# Designing a minibinder for a cupin-domain protein

The target, a cupin type-2 domain-containing protein from Pseudomonadota: MTKVKDTASLIGDTFNPFPEPYKSILGDSECKGLGDLFGLTQFGVNLEILEPNAQSALRHWHTKSDEFLYLLEGELCLIMDGGEQVMKRGMCVGFPGGVENGHHLVNRSDKQAKFIVIGSRVAGDKAHYPDDDFKWVEASSGNWVACRKDGTRY

The starting design, a 65-residue minibinder: NMSKEEKDVRLPALTAAFFDLEEEKKRLEKEGTEAAKERIKIVEEQLKIVSAQINLVIPPGYGMR

The predicted pose of the binder on its target:
């Protein structure tokens, strides 16, 4: 029997797999893998909780995967090519795969902020990081390994 | 379930092992002997083991957060 879950009672993951200096720059966050909780495989659904000064990710865009963001609580600064704007509860934005518009959210407030991110899982997708000497390299076994854009390890 | 602290220790070690094995594989490919080709098979199996352990720390598709 499928059970409805109260997200407030779930324990999320606070681990940040990025190497330094990015681990420190990204700050503190918690991710609740809602999609995975229900066995959804075709896209991710994650509840992200950002502490003050934390960032959702390094600024990035995807070659194939779509991304959708919906603000639940607090406020976050959306930073994109061409500018910034504040997102508050009830605001949303989508980023189609293949559109070279690097984006991320930054919590510049003194309070926690929460949002849902939905991302499609498309084979052969890659993330590009316009501001950082960083990439994820897909190993032959399907895992991702952090490195510099010239392929050297951090 | 692995704690954040345990992941913080394991991921750098696993990443270093991954790069060491990839470097050894490249060296063996340059060598090109039949013995090197047999060693490559062993290194590829070791890469599969390390990669599976990395996936326990950061599941596939993490870079899409």
């Amino acid at each position: 029997m499928t059970k409805v879950k109260d997200t407030a009672s779930l324990i999320g993951d606070t681990f940040n797999p990025f190497p330094e200096p990015y681990k420190s720059i990204l700050g503190d966050s918690e991710c609740k893998g809602l999609g995975d909780l229900f066995g959804l495989t075709q896209f991710g659904v994650n509840l992200e909780i950002l502490e003050p000064n934390a960032q959702s990710a390094l600024r990035h865009w995807h070659t194939k995967s779509d991304e959708f963001l919906y603000l639940l609580e607090g406020e976050l600064c959306l930073i994109m090519d061409g500018g910034e704007q504040v997102m508050k509860r009830g605001m949303c934005v989508g980023f189609p795969g293949g559109v070279e518009n690097g984006h991320h959210l930054v919590n510049r407030s003194d309070k926690q902020a929460k949002f849902i991110v939905i991302g499609s899982r498309v084979a052969g997708d890659k993330a590009h990081y316009p501001d950082d000497d960083f990439k994820w390299v897909e190993a032959s076994s399907g895992n991702w390994v952090a490195c510099r854009k010239d392929g050297t390890r951090y | 379930n692995m704690s954040k602290e345990e992941k913080d220790v394991r991921l750098p070690a696993l990443t270093a092992a991954f790069f060491d094995l990839e470097e050894e594989k490249k060296r063996l490919e340059k060598e090109g002997t039949e013995a090197a080709k047999e060693r490559i098979k062993i290194v590829e199996e070791q890469l599969k083991i390390v990669s599976a352990q990395i996936n326990l720390v950061i599941p596939p598709g993490y870079g899409m957060r």

The binder has two helices and a C-terminal loop. At one side of the site, its K4, K7, D8, L11 and V57 gather around target F15, while I58 rests against target P17 and W136. At the other, its F18 and F19 cover a patch around target V145, and the second helix meets target N143. Target residues are always labelled as such, and all others belong to the binder.

Every structure, and every verdict on whether binding rises, falls or holds, is computed rather than measured. Each round mutates the current lead, the best design up to that point.

## Round 1: A16P and S51Q

Q: Real talk, are A16P and S51Q bad news for binding?

A: Yes, predicted binding suffers badly. In the starting design, A16 grazes target R153 and S51 hydrogen-bonds to target N143. The variant cannot be placed reliably on the target. Proline may disrupt the first helix, but its effect cannot be separated from that of the longer glutamine. Both mutations are dropped.

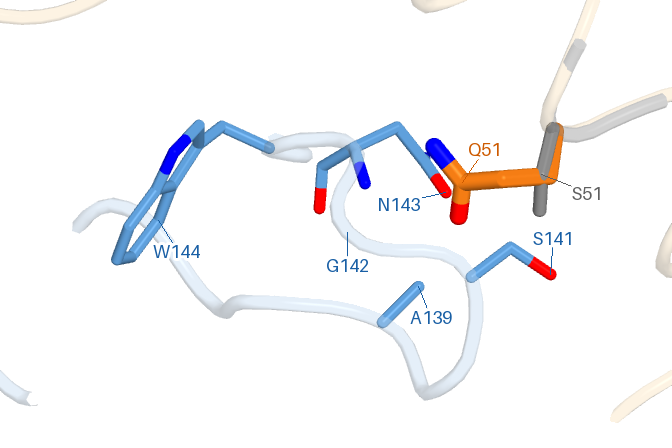
S51Q overlaid on the earlier pose, with the old side chain gray, the new one orange and target residues, including A139 and N143, blue. Each close-up shows one of several predicted models, with close polar atoms joined by dashes; the discussion ignores those that don't recur across predictions.

## Round 2: K7G, S51T and P60A

Q: Is binding enhanced by K7G, S51T and P60A?

A: No, it is predicted to be diminished. Glycine removes the side chain that forms a salt bridge with target D13 and leans on target F15. Threonine adds a branch beside target N143, and alanine replaces a loop proline that skims target G142 and W144. No dependable pose emerges to show which matters, and the starting design stays.

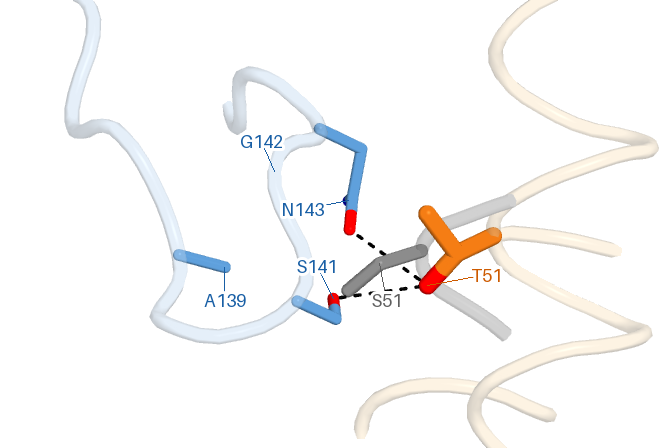
S51T beside target A139, S141, G142 and N143.

## Round 3: A16G

Q: Would the A16G variant bind less well than the current lead?

A: No, it is expected to bind better. Like alanine, glycine only brushes target R153, but E23, further along the first helix, gains a salt bridge to that arginine. Removing the methyl group may give the arginine room to settle. A16G is carried forward.

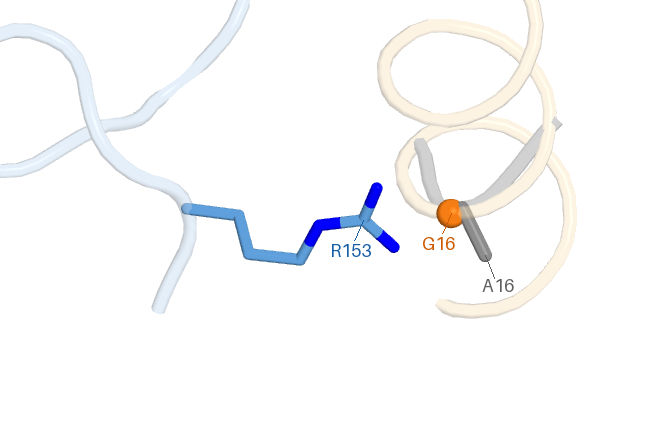
A16G next to target R153.

## Round 4: D20N and I54V

Q: If D20N and I54V were the only differences from the current lead, would binding remain the same?

A: No, computed binding decreases. Neutral asparagine gives up D20's salt bridge to target R153, and E23 loses its bridge too. In the second helix, valine still touches target N143, while M64 in the loop gains contact with target W144. Lost charge pairing seems the likelier cause, though it is not isolated. Neither mutation is kept.

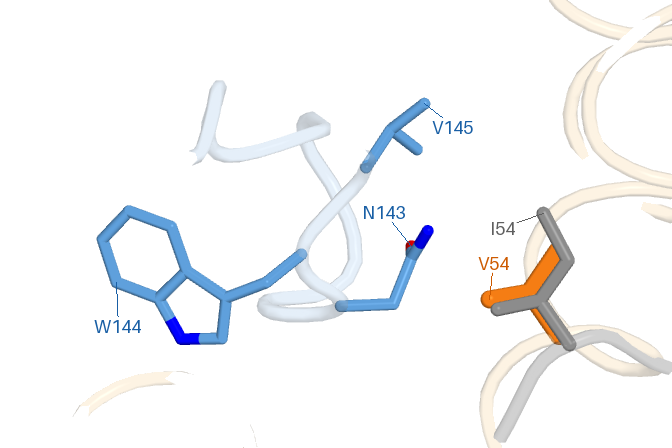
I54V with target N143, W144 and V145.

## Round 5: T15N

Q: What does T15N do to the interaction with the target?

A: Nothing notable; the modelled interaction holds. Asparagine in the first helix sits against target V145, which threonine scarcely reaches, and M64 gains contact with target K126, A127 and W144. The added contacts bring no clear benefit, so the current lead is unchanged.

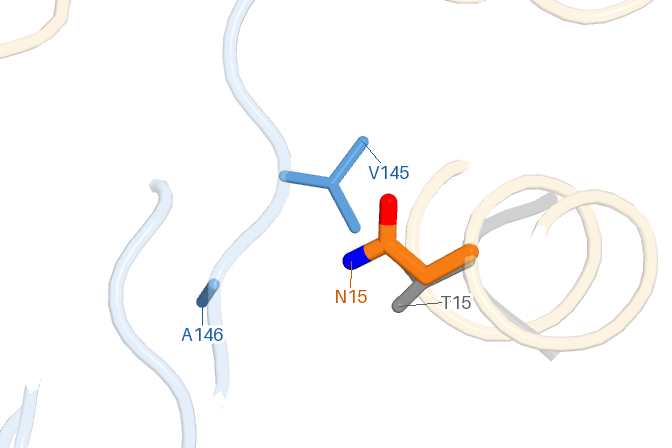
T15N near target V145 and A146.

## Round 6: T15N, N55D and R65K

Q: How do T15N, N55D and R65K alter the interaction between binder and target?

A: The predicted interaction is diminished. N15 again meets target V145, and D55 hydrogen-bonds to target N143 where asparagine rested against it. At the C-terminus, lysine trades arginine's salt bridge with target E48 for backbone hydrogen bonds to target H60 and Y129. G16 and M64 gain contacts, but D8 leaves target F15 and E23 loses target R153. The lost salt bridges may outweigh the gains, and the set is dropped.

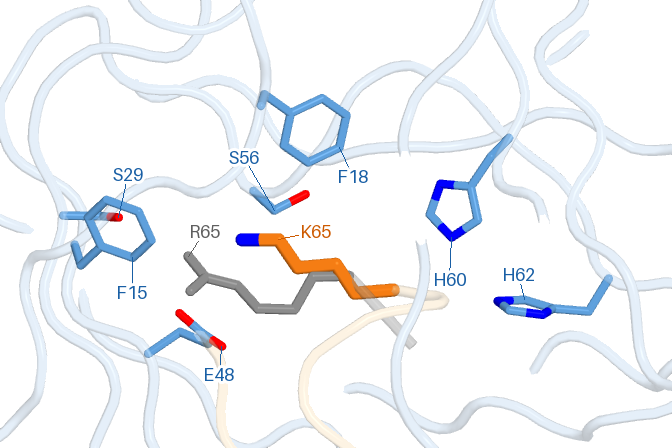
R65K among target residues including E48, S56, H60 and H62.

## Round 7: T15N, I58M and R65K

Q: Are T15N, I58M and R65K bad news for binding?

A: No, good news: predicted binding rises. In the loop, M58 reaches target W136 as well as target P17, whereas the current lead's isoleucine reaches only the proline. K65 keeps the salt bridge to target E48 and adds a backbone hydrogen bond to target Y129. N15 meets target V145, and S51, P59 and M64 also gain contacts.

This variant differs from the previous one only at positions 55 and 58, which suggests that flexible methionine helps, that D55 hurts, or both. All three mutations are carried forward.

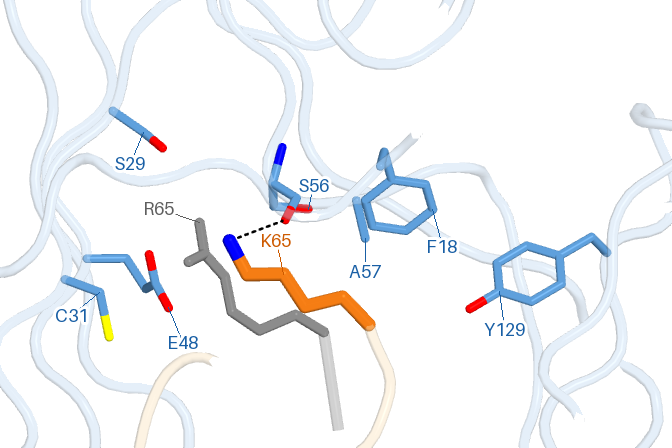
R65K with target E48, S56, A57 and Y129 among its neighbours.

## Round 8: L11Y, F18Y and M58E

Q: Do L11Y, F18Y and M58E enhance binding?

A: No, computed binding is greatly diminished. All three positions serve nonpolar surfaces: L11 lies on target F15 and P17, F18 on target A139 and V145, and M58 on target P17 and W136. Extra bulk, hydroxyl groups and a charge plausibly suit these patches poorly, though there is no trustworthy pose to check. The current lead stands.

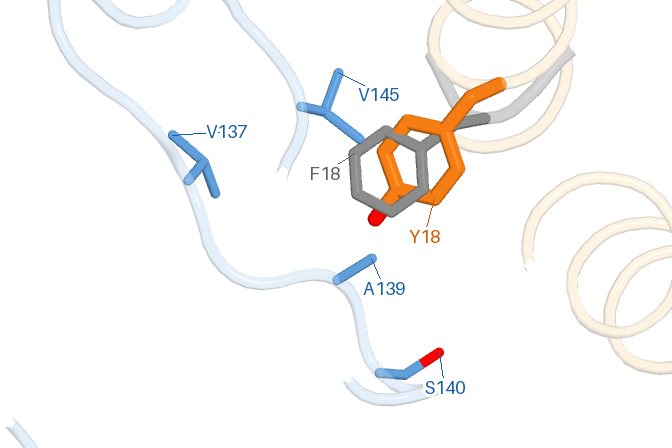
F18Y near target V137, A139, S140 and V145.

## Round 9: D8S

Q: Would the D8S variant bind less well than the current lead?

A: No, it is predicted to bind about as well. D8, in the first helix, touches target F15 and forms a salt bridge with target K23, while serine only grazes both. That bridge apparently contributes little, perhaps because water competes for the charges. The mutation is not adopted in this round.

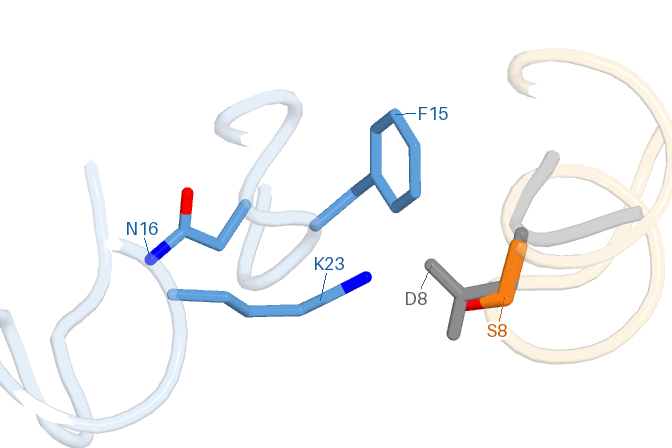
D8S beside target F15, N16 and K23.

## Round 10: K4H, K7H and P59E

Q: With only K4H, K7H and P59E changed, would binding remain the same?

A: No, it is expected to fall sharply. All three original residues touch target F15. K4 also meets target T14, K7 pairs with target D13, and P59 lies against target P17. Histidine lacks lysine's reach and dependable charge, and glutamate brings a charge to a nonpolar patch. Either could hurt, but the variant's placement is too uncertain to tell. None is kept.

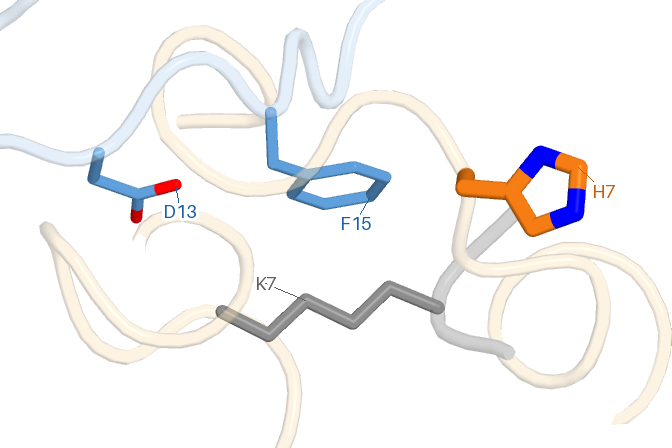
K7H overlaid on the earlier pose, with target D13 and F15.

## Round 11: E23Y, S51N and K65I

Q: What do E23Y, S51N and K65I do to the interaction?

A: They loosen the modelled interaction considerably. Tyrosine forfeits E23's salt bridge to target R153. Isoleucine loses K65's links to target E48 and Y129 and lies against target E67 instead. N51 retains the backbone hydrogen bond to target N143 and adds contact with target A139, so the lost charges are the more natural suspects. The variant is discarded.

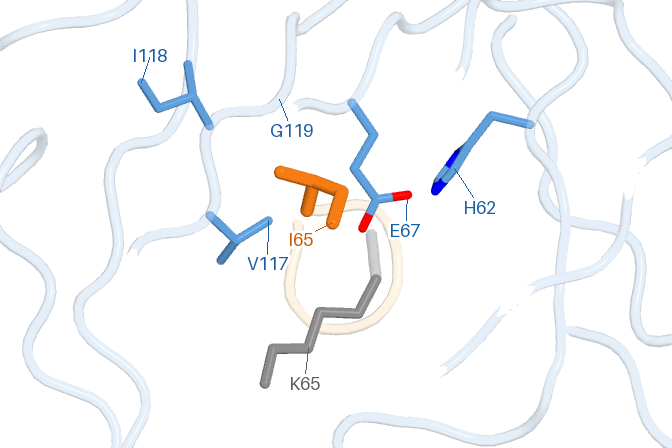
K65I, with the old binder overlaid on the new pose, near target H62, E67 and V117.

## Round 12: F19L, V57I and G63T

Q: How do F19L, V57I and G63T alter the interaction?

A: The predicted interaction is enhanced. L19 covers target V145, C147 and R153 as phenylalanine did, and I57 stays on target F15. T63 lightly touches target H62 and R121, where glycine had no lasting partner. G16 gains a backbone hydrogen bond to target R153 and K65 reaches target A57, while D8, E23 and M58 lose contact with target F15, R153 and W136, respectively.

The nonpolar side chains may fit more snugly, but these mixed changes give no clear explanation. All three mutations are carried forward.

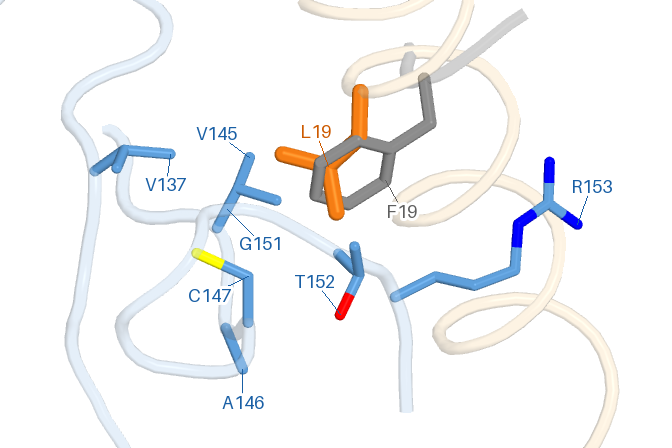
F19L against the target patch around V145, C147 and R153.

## Round 13: M64Y

Q: Frankly, is M64Y bad news for binding?

A: Yes, computed binding suffers. M64 nestles among target H62, D125, K126, A127, W136 and W144, with a backbone hydrogen bond to the histidine. Tyrosine makes only glancing contact with target N46, H60 and H62, and K65 slips off target A57. Although N55 and M58 regain contacts, the rigid, polar-tipped ring seems a poor match for this pocket. M64 stays.

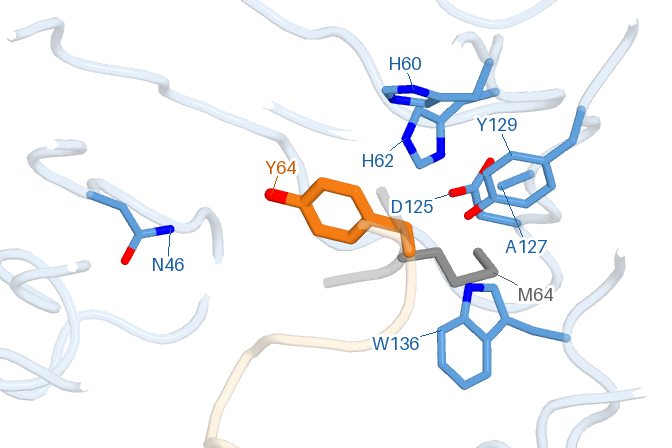
M64Y with target residues including N46, H60, H62 and W136.

## Round 14: N55H, P60Y and M64L

Q: Is binding enhanced by N55H, P60Y and M64L?

A: No, it is predicted to weaken. H55 gains a hydrogen bond to target N143, but Y60 merely skims target D36 and R121. L64 remains in the pocket without reaching target D125 or K126. P59 also loses target F15 and P17, and Y62 loses target W136, hinting that replacing P60 may reshape the loop. The set is dropped.

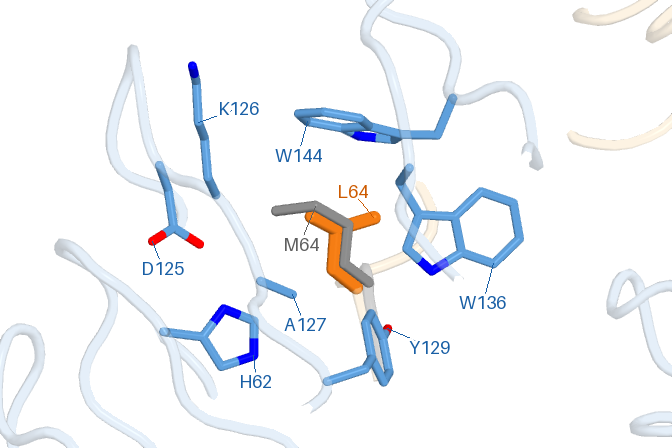
M64L among target H62, D125, K126, A127, W136 and W144.

## Round 15: Y62S, M64L and K65R

Q: Would a variant with Y62S, M64L and K65R bind less well than the current lead?

A: Yes, it is expected to bind less well. Serine removes the ring that lies on target P17 and W136. L64 holds only target A127, W136 and W144. R65 keeps the link to target Y129 and hydrogen-bonds to the backbone of target S56, but lacks the salt bridge to target E48. I54's renewed contact with target N143 apparently cannot offset the loop's losses. None of the three is kept.

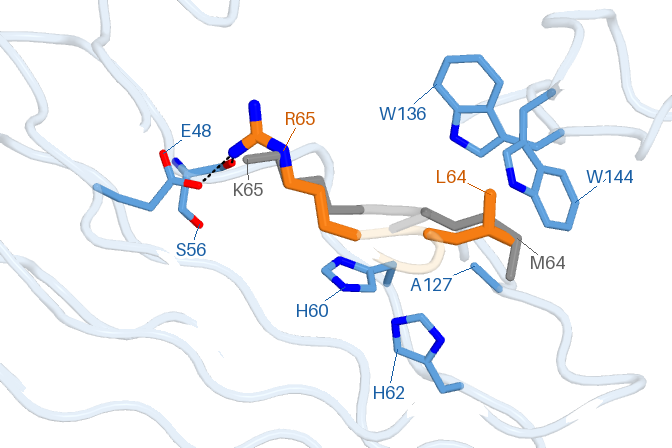
K65R and M64L with target residues including E48, S56, W136 and W144.

## Round 16: D8S and P12L

Q: If D8S and P12L were the only differences from the current lead, would binding remain the same?

A: No, predicted binding increases. L12 reaches target Y154, where proline had no stable contact, and leucine is also better suited to a helix. S8 replaces the salt bridge to target K23 with a hydrogen bond. K4 gains a hydrogen bond to target T14, while G61 loses its backbone bond to target R121. D8S alone was neutral in an earlier lead, so P12L may be responsible, but it is never tested alone. Both are carried forward.

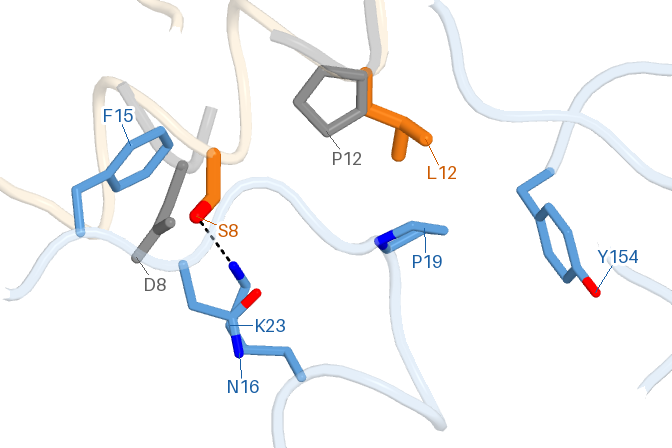
D8S and P12L near target F15, K23 and Y154.

## The resulting design

The best design overall carries D8S, P12L, T15N, A16G, F19L, V57I, I58M, G63T and R65K. It is predicted to bind far better than the start, with a confidently modelled interface.

Its sequence: NMSKEEKSVRLLALNGAFLDLEEEKKRLEKEGTEAAKERIKIVEEQLKIVSAQINLIMPPGYTMK

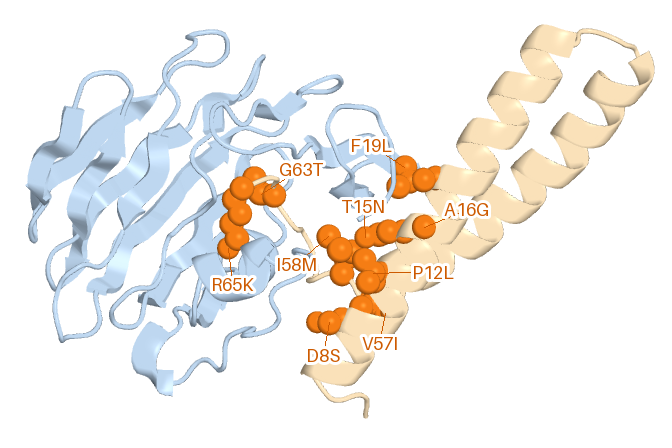
The whole final complex, with the target pale blue, the binder pale orange and side chains that differ from the start as orange spheres.

## What this target wants from a binder

The predictions favor nonpolar cover for target F15 and P17, supplied by L11, I57, M58, P59, Y62 and the long side chains of K4 and K7. They also favor hydrophobic residues at positions 18 and 19 around target V145, and leucine at 12 beside target Y154. Near target R153, the preferred arrangement is glycine at 16 with an acidic residue at 20. In the tail, it is a flexible methionine at 64 against target W136 and W144, with lysine at 65 pairing with target E48. Positions 8 and 15 tolerate the small polar swaps tried.

The predictions disfavor tyrosine at 64. They also disfavor variants that put proline at 16, place glutamate at 58 or 59, replace K7 or S51, shorten M64, or remove Y62's ring or the charge at 20 or 65. Those changes come only in combinations, so their individual costs remain uncertain.